# Antibody Fv variants against the Doc toxin

The site on Doc (death on curing), a toxin from Gammaproteobacteria, posed a mixed chemical problem: a binder had to accommodate a helix bearing both positive and negative charges, an adjacent hydrophobic patch and exposed backbone groups.

Target sequence: MKLTYTLEAVNDLIRLREFIEDKNPQAAQRIAKELIRGIKQLKSFPLMGVEVEEAPAPEMIRDLIIGGYIARYLVHSNEVYILRIWQHKEQRL

Starting antibody Fv: VH: EVQLVQSGAEVKKPGESLKISCKGSGYTYTNLLIGWVRQMPGKGLEWMGIILVAESDARYSPSFQGQVTISADKSITTAYLQWSSLKASDTAMYYCARVNFLAIYDYWGQGTLVTVSS VL: DIVMTQTPLSSPVTLGQPASISCRSSQSLEDDDGFIILSWLQQRPGQPPRLLIYDVSKRFSGVPDRFSGSGAGTDFTLKISRVEAEDVGVYYCMQSTFNPKTFGGGTKVEIK

The predicted pose of the binder on its target:
Amino acid sequence: MKLTYTLEAVNDLIRLREFIEDKNPQAAQRIAKELIRGIKQLKSFPLMGVEVEEAPAPEMIRDLIIGGYIARYLVHSNEVYILRIWQHKEQRL
Amino acid sequence: EVQLVQSGAEVKKPGESLKISCKGSGYTYTNLLIGWVRQMPGKGLEWMGIILVAESDARYSPSFQGQVTISADKSITTAYLQWSSLKASDTAMYYCARVNFLAIYDYWGQGTLVTVSS
Amino acid sequence: DIVMTQTPLSSPVTLGQPASISCRSSQSLEDDDGFIILSWLQQRPGQPPRLLIYDVSKRFSGVPDRFSGSGAGTDFTLKISRVEAEDVGVYYCMQSTFNPKTFGGGTKVEIK
Repeated sequence: MKLTYTLEAVNDLIRLREFIEDKNPQAAQRIAKELIRGIKQLKSFPLMGVEVEEAPAPEMIRDLIIGGYIARYLVHSNEVYILRIWQHKEQRL
Repeated sequence: EVQLVQSGAEVKKPGESLKISCKGSGYTYTNLLIGWVRQMPGKGLEWMGIILVAESDARYSPSFQGQVTISADKSITTAYLQWSSLKASDTAMYYCARVNFLAIYDYWGQGTLVTVSS
Repeated sequence: DIVMTQTPLSSPVTLGQPASISCRSSQSLEDDDGFIILSWLQQRPGQPPRLLIYDVSKRFSGVPDRFSGSGAGTDFTLKISRVEAEDVGVYYCMQSTFNPKTFGGGTKVEIK
């Protein structure tokens, strides 16, 4: 399974890292690594994320929750495209 | 919290079939990944395989490929471990564990003791 | 398959004293992105395994701070700074970086 980050997803990662780094530089690096590692699991289990019902092609667009963050991605054939990454506002059970 | 509830202990004879279960419950935001682990009497832990429950997508350790079947029922969030023909050497404790988004085995079931004897 | 070798096999410890458990892998546990996925599990008598430490050194939720992990490359250590009665059991290291996932042989901690 091929895994590709879109330009928007890369910019999201940079923005998130910079935001956290202003408050805690060690946490920023750690969280970025955990996001990359969690997203890497999609190479083995591309359907691990939950379908996004409101999306135009909900069976192809999924959200993976990684700690306090969400990665939205597209699954098509043998490819996974990371579309967006953002912080989950409410992290409750 | 995540909880894994396994089916009860089994006493079987060689050649019989068996299917044991691991039901996931508790609050989760992602599709359930369940790993199966064997512990033979007085021995350590052995990784058997893993399944993505919602998609019935199972992967096996080479040591267990063809020896067991890992399956799932999404509608009741349950993973299964199944033998078509038990052997005495299948006598062991079998654990299931949840695999989280970082590939960490964080929550474990209580275990199912399987005893196979003639 | 990556072989995980634990020492000692048995660690009798006086209550309140430290314990140290070693785990060595047959090859580096670092993947091509620099991640090491090494966990320590506790199995109390008659109970299932329980996660203590993940990612070499991070304590899982609810695990007391007397448990600590360290290591790099092929050598990893679990330390219990002050052993309590409830710490009796068998401790396993587990590598999840590569398939198949493999465990160490276990170290029995007991109060002498």

All structures and changes in binding were computed, and none was checked by experiment. Residues were numbered sequentially along each chain, and those without a heavy-chain or light-chain label belong to the target. Each variant was compared with the parent sequence, the best design up to that point.

(1) Heavy-chain D57->I was predicted to be neutral. The CDR-H2 aspartate had rested against target F45, whereas isoleucine lay against L47, exchanging one hydrophobic neighbour for another. The edit was not kept.

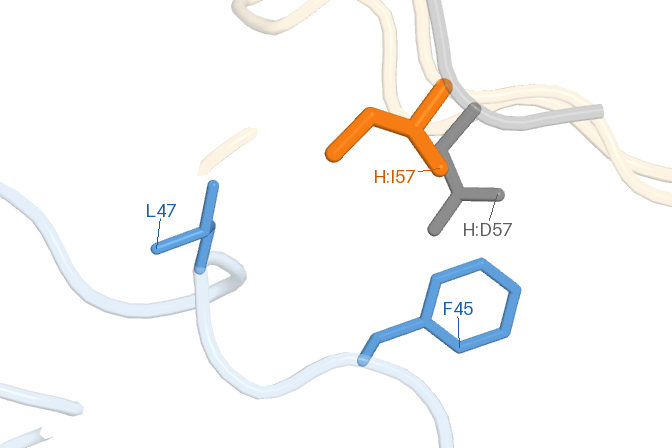
Heavy-chain D57->I beside target F45 and L47, with the old side chain gray, the new one orange and target residues blue. Here and below, any dashes link polar atoms that lie close in one sampled model; some don't hold up in repeat predictions, and the text doesn't count them.

(2) Heavy-chain E55->D / light-chain D33->Q / light-chain K58->R was predicted to diminish binding. The shorter aspartate lost the salt bridge to R62, and the uncharged glutamine lost that to K40. The arginine sat near positively charged R30 instead of pairing with E34. Losing three ion pairs together probably explained the decline.

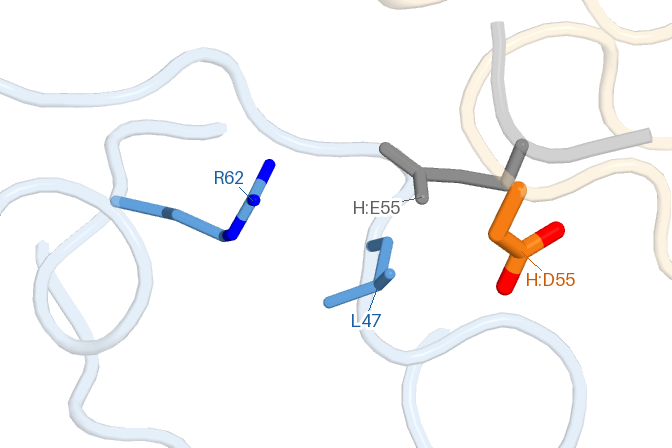
Heavy-chain E55->D with target L47 and R62.

(3) Heavy-chain L33->G / light-chain F35->G / light-chain D55->T was predicted to be strongly deleterious. The leucine had covered F45 and M48, the phenylalanine had touched K33, I36 and R37, and the aspartate had paired with R37. The variant could not be placed reliably, so loss of these contacts was only a plausible cause.

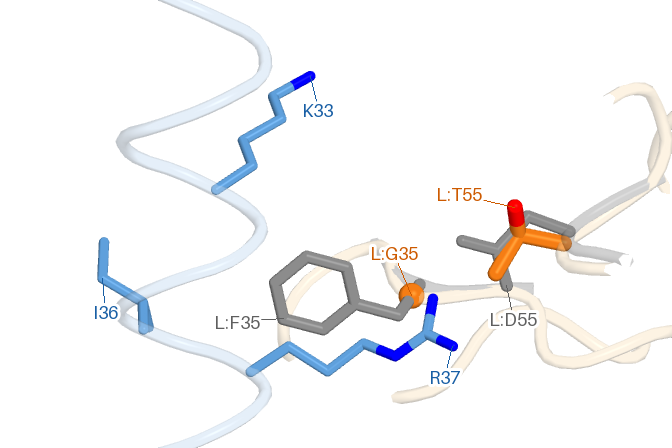
Light-chain F35->G / D55->T, overlaid on the parent pose, with target K33, I36 and R37.

(4) Heavy-chain L102->Y was predicted to diminish binding. This CDR-H3 position kept its backbone hydrogen bond to R37, but its packing moved from E34 to G38, and heavy-chain F101 lost its bond to Q41. The larger ring may have displaced the loop.

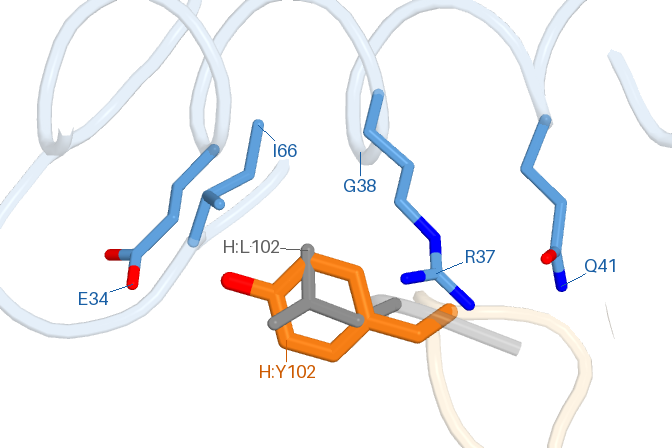
Heavy-chain L102->Y with target E34, R37, G38 and Q41.

(5) Heavy-chain Y27->M / heavy-chain Y29->T / light-chain I37->T was predicted to be neutral and was not retained. Tyrosine packing against I65 disappeared, while the light-chain threonine formed a hydrogen bond to R37. Heavy-chain N31 exchanged its bonds to the backbone of L47, M48 and G49 for one to I65, so gains and losses may have cancelled.

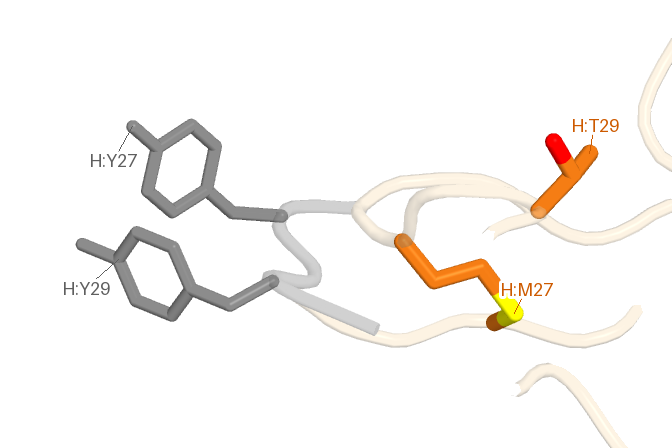
Heavy-chain Y27->M / Y29->T, with the parent overlaid on the new pose.

(6) Light-chain D32->S was predicted to leave binding unchanged, and the parent sequence stood. Serine gave up a salt bridge to K40, but light-chain D31 and D33 also paired with that lysine, probably making it redundant.

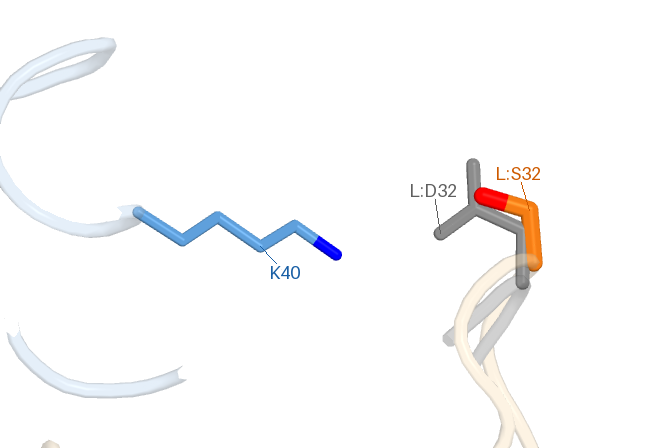
Light-chain D32->S with target K40.

(7) Light-chain F35->L was predicted to be neutral and was set aside. The smaller side chain still met R37 but no longer reached K33 or I36, suggesting that this CDR-L1 position did not need an aromatic ring.

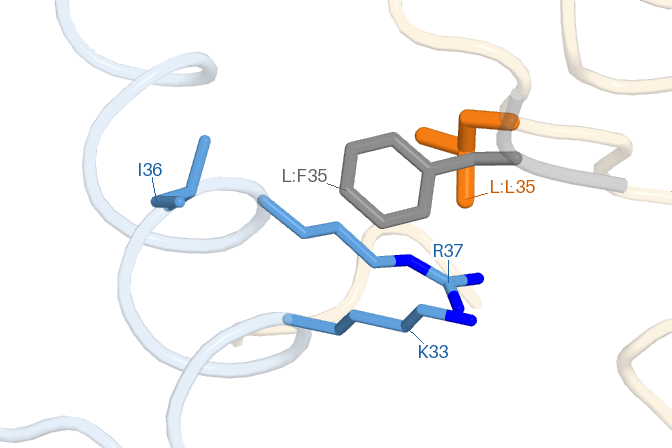
Light-chain F35->L with target K33, I36 and R37.

(8) Heavy-chain F101->D was predicted to boost binding. Aspartate preserved the backbone bond to Q41 and the contact with I66, and replaced packing against G67 with a hydrogen bond to its backbone. A small polar group apparently suited this exposed main chain better than a ring. This variant became the parent sequence.

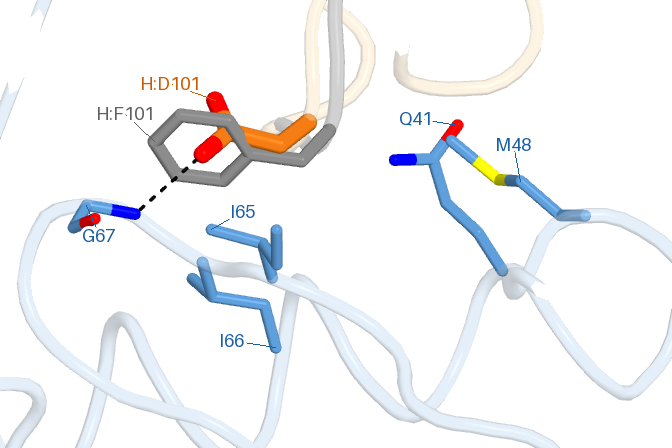
Heavy-chain F101->D with target Q41, I66 and G67.

(9) Heavy-chain Y29->S / E55->R / S56->N was predicted to be deleterious. Arginine put a positive charge beside R62 in place of a salt bridge, and neither serine nor asparagine made a lasting contact. CDR-H3 also lost interactions with Q41, I66 and G67, so repulsion could not be singled out as the cause.

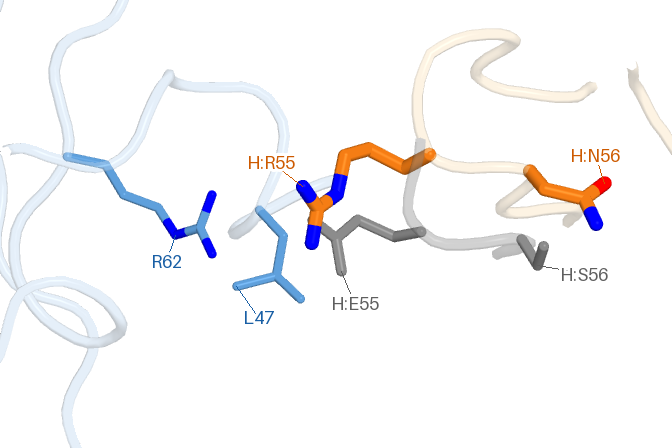
Heavy-chain E55->R / S56->N with target L47 and R62.

(10) Heavy-chain N31->W / R59->W / D101->F was predicted to diminish binding sharply. The first tryptophan lay against M48 and L64 but lost hydrogen bonds to the backbone of L47, M48 and G49. The second left S44 and F45, and phenylalanine removed the bond to G67. Added bulk apparently could not replace these polar interactions.

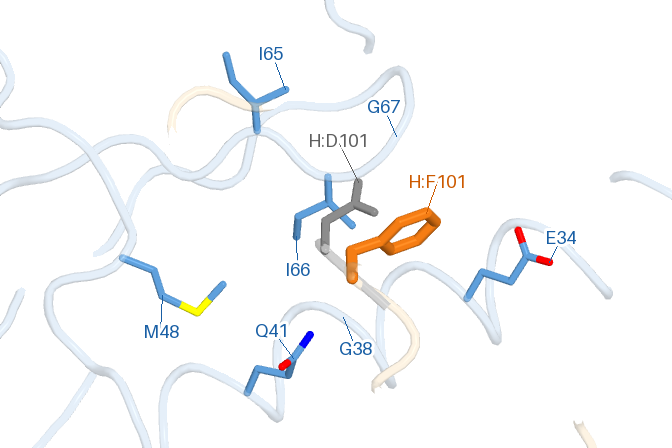
Heavy-chain D101->F with target Q41, I66 and G67.

(11) Heavy-chain D101->S was predicted to be neutral. Serine kept the Q41 bond, lost contact with I66 and bonded to the backbone of I65 instead of G67. Either small polar residue seemed adequate, and the parent sequence kept aspartate.

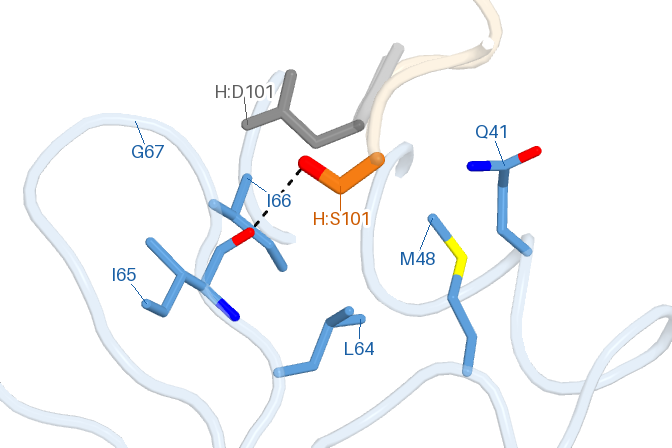
Heavy-chain D101->S with target Q41, I65, I66 and G67.

(12) Heavy-chain E55->R / heavy-chain D101->S / light-chain F35->D was predicted to be beneficial. Where phenylalanine had leaned on I36 and R37, aspartate formed salt bridges with R37 and K40. The serine bonded to E34 and, backbone to backbone, with G38, while light-chain D55 gained a salt bridge to K33. Better pairing along the helix plausibly outweighed placing arginine near R62. All three edits were carried forward.

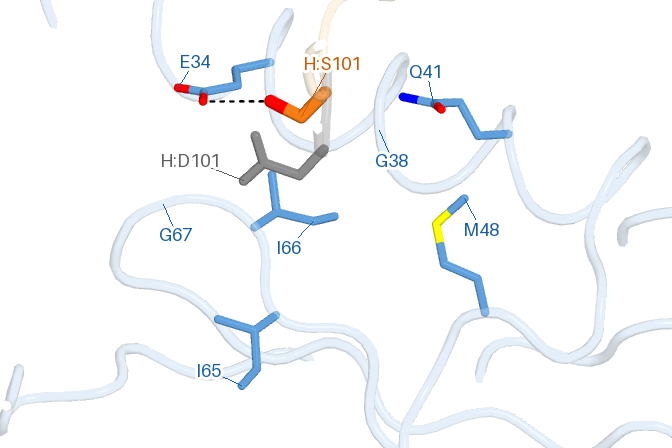
Heavy-chain D101->S with target E34, G38, Q41 and G67.

(13) Heavy-chain N31->S / L33->I / D57->A was predicted to diminish binding. Serine still touched M48 and alanine still touched F45, but isoleucine reached only F45 where leucine had spanned both. Poorer coverage of M48 was a possible cause, although that edit was not tested alone.

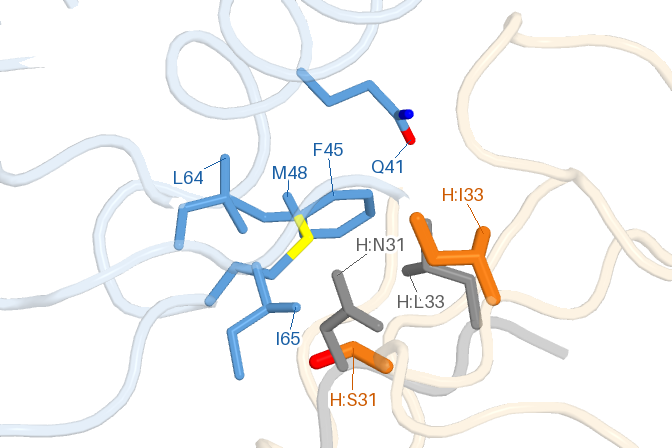
Heavy-chain N31->S / L33->I with target F45, M48 and I65.

(14) Heavy-chain D57->E was predicted to be neutral and was not adopted. The longer acid lay against F45 as aspartate had. New packing by heavy-chain I50 on F45 and light-chain D35 on R37 brought no evident advantage.

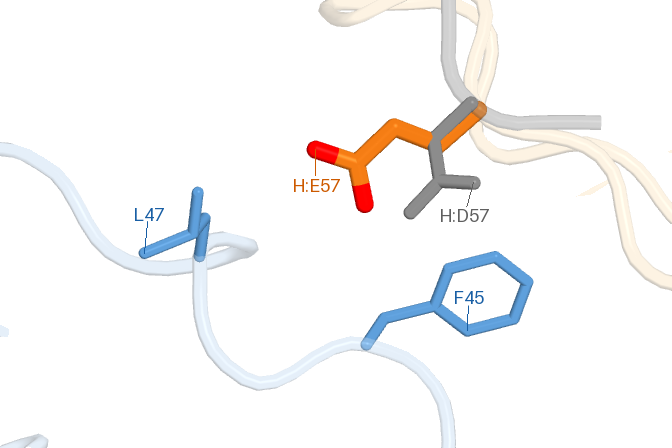
Heavy-chain D57->E with target F45 and L47.

(15) Heavy-chain Y29->S / D57->E / A103->D was predicted to boost binding. Serine gave up the tyrosine's contacts with I65, and glutamate stayed against F45. In CDR-H3, aspartate formed a hydrogen bond to Q41, which alanine had only grazed. That bond may have contributed, but its effect was not isolated. The variant became the parent sequence.

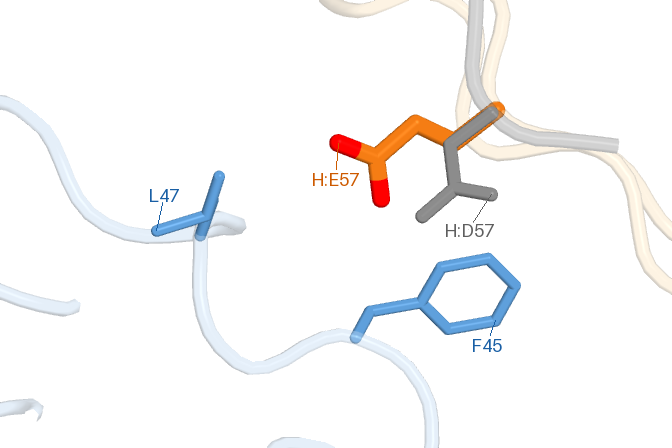
Heavy-chain D57->E beside target F45 and L47.

(16) Heavy-chain E57->N / L102->D / I104->P was predicted to be strongly deleterious. Asparagine maintained contact with F45, but aspartate placed a negative charge beside E34, where leucine had lain across K33, E34 and R37. Proline made no stable contact, and CDR-H3 lost hydrogen bonds to E34, R37, G38 and Q41. Repulsion and a distorted loop were both plausible causes.

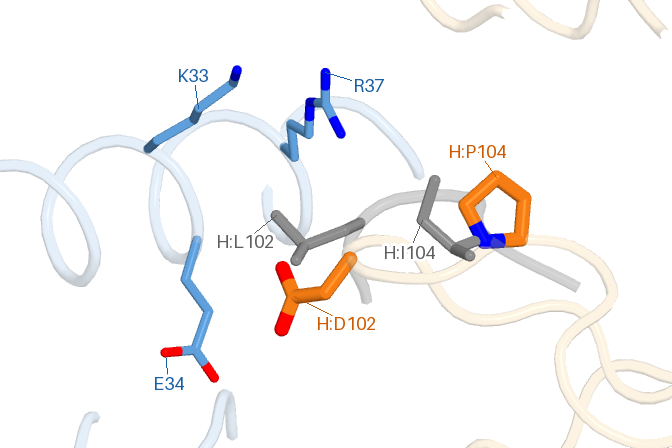
Heavy-chain L102->D / I104->P with target K33, E34 and R37.

(17) Heavy-chain N31->S was predicted to be neutral and was not kept. Serine remained against M48 but lost the bond to the I65 backbone, perhaps offset by a new contact between heavy-chain T30 and target V50.

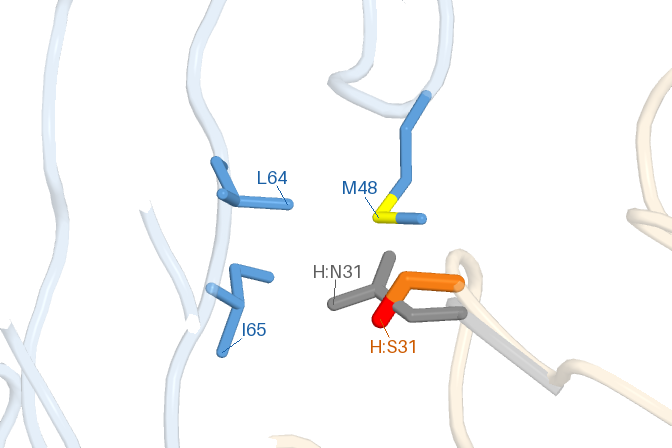
Heavy-chain N31->S with target M48, L64 and I65.

(18) Heavy-chain S101->V was predicted to diminish binding. Hydrogen bonds to E34 and G38 gave way to a backbone bond to Q41. Heavy-chain L102 also lost contact with K33, and heavy-chain D103 lost its bond to Q41. A branched side chain without a hydroxyl probably disturbed this polar network.

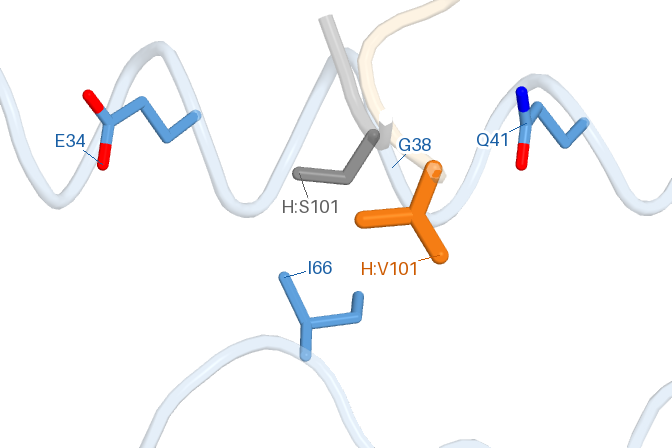
Heavy-chain S101->V with target E34, G38, Q41 and I66.

Variant 15 was the best overall and was predicted to bind far better than the starting Fv. It carried heavy-chain Y29->S / E55->R / D57->E / F101->S / A103->D and light-chain F35->D.

Final sequence: VH: EVQLVQSGAEVKKPGESLKISCKGSGYTSTNLLIGWVRQMPGKGLEWMGIILVARSEARYSPSFQGQVTISADKSITTAYLQWSSLKASDTAMYYCARVNSLDIYDYWGQGTLVTVSS VL: DIVMTQTPLSSPVTLGQPASISCRSSQSLEDDDGDIILSWLQQRPGQPPRLLIYDVSKRFSGVPDRFSGSGAGTDFTLKISRVEAEDVGVYYCMQSTFNPKTFGGGTKVEIK

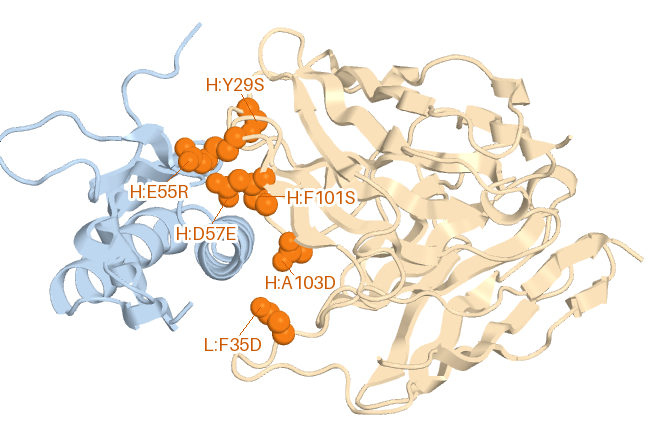
The final complex, with the target pale blue, the binder pale orange and side chains that differ from the start as orange spheres.

The predictions favored a binder that met the basic residues of the helix with acids. Light-chain D31, D33, D35 and D55 together paired with target K33, R37 and K40. Over F45 and M48, the favored design kept aliphatic side chains at heavy-chain L33, I50 and L52, flanked by heavy-chain R59 bonding to the S44 backbone.

In CDR-H3, the predictions favored a small polar residue, serine or aspartate, at heavy-chain position 101 and leucine at 102, with heavy-chain N100 and D103 bonding to Q41. They argued against phenylalanine or valine at heavy-chain 101 and tyrosine at 102. Combined edits also cautioned, less specifically, against an acid beside E34, proline in CDR-H3, glycine at packing positions, tryptophan in place of residues that bonded to the target backbone, and the removal of several salt bridges at once.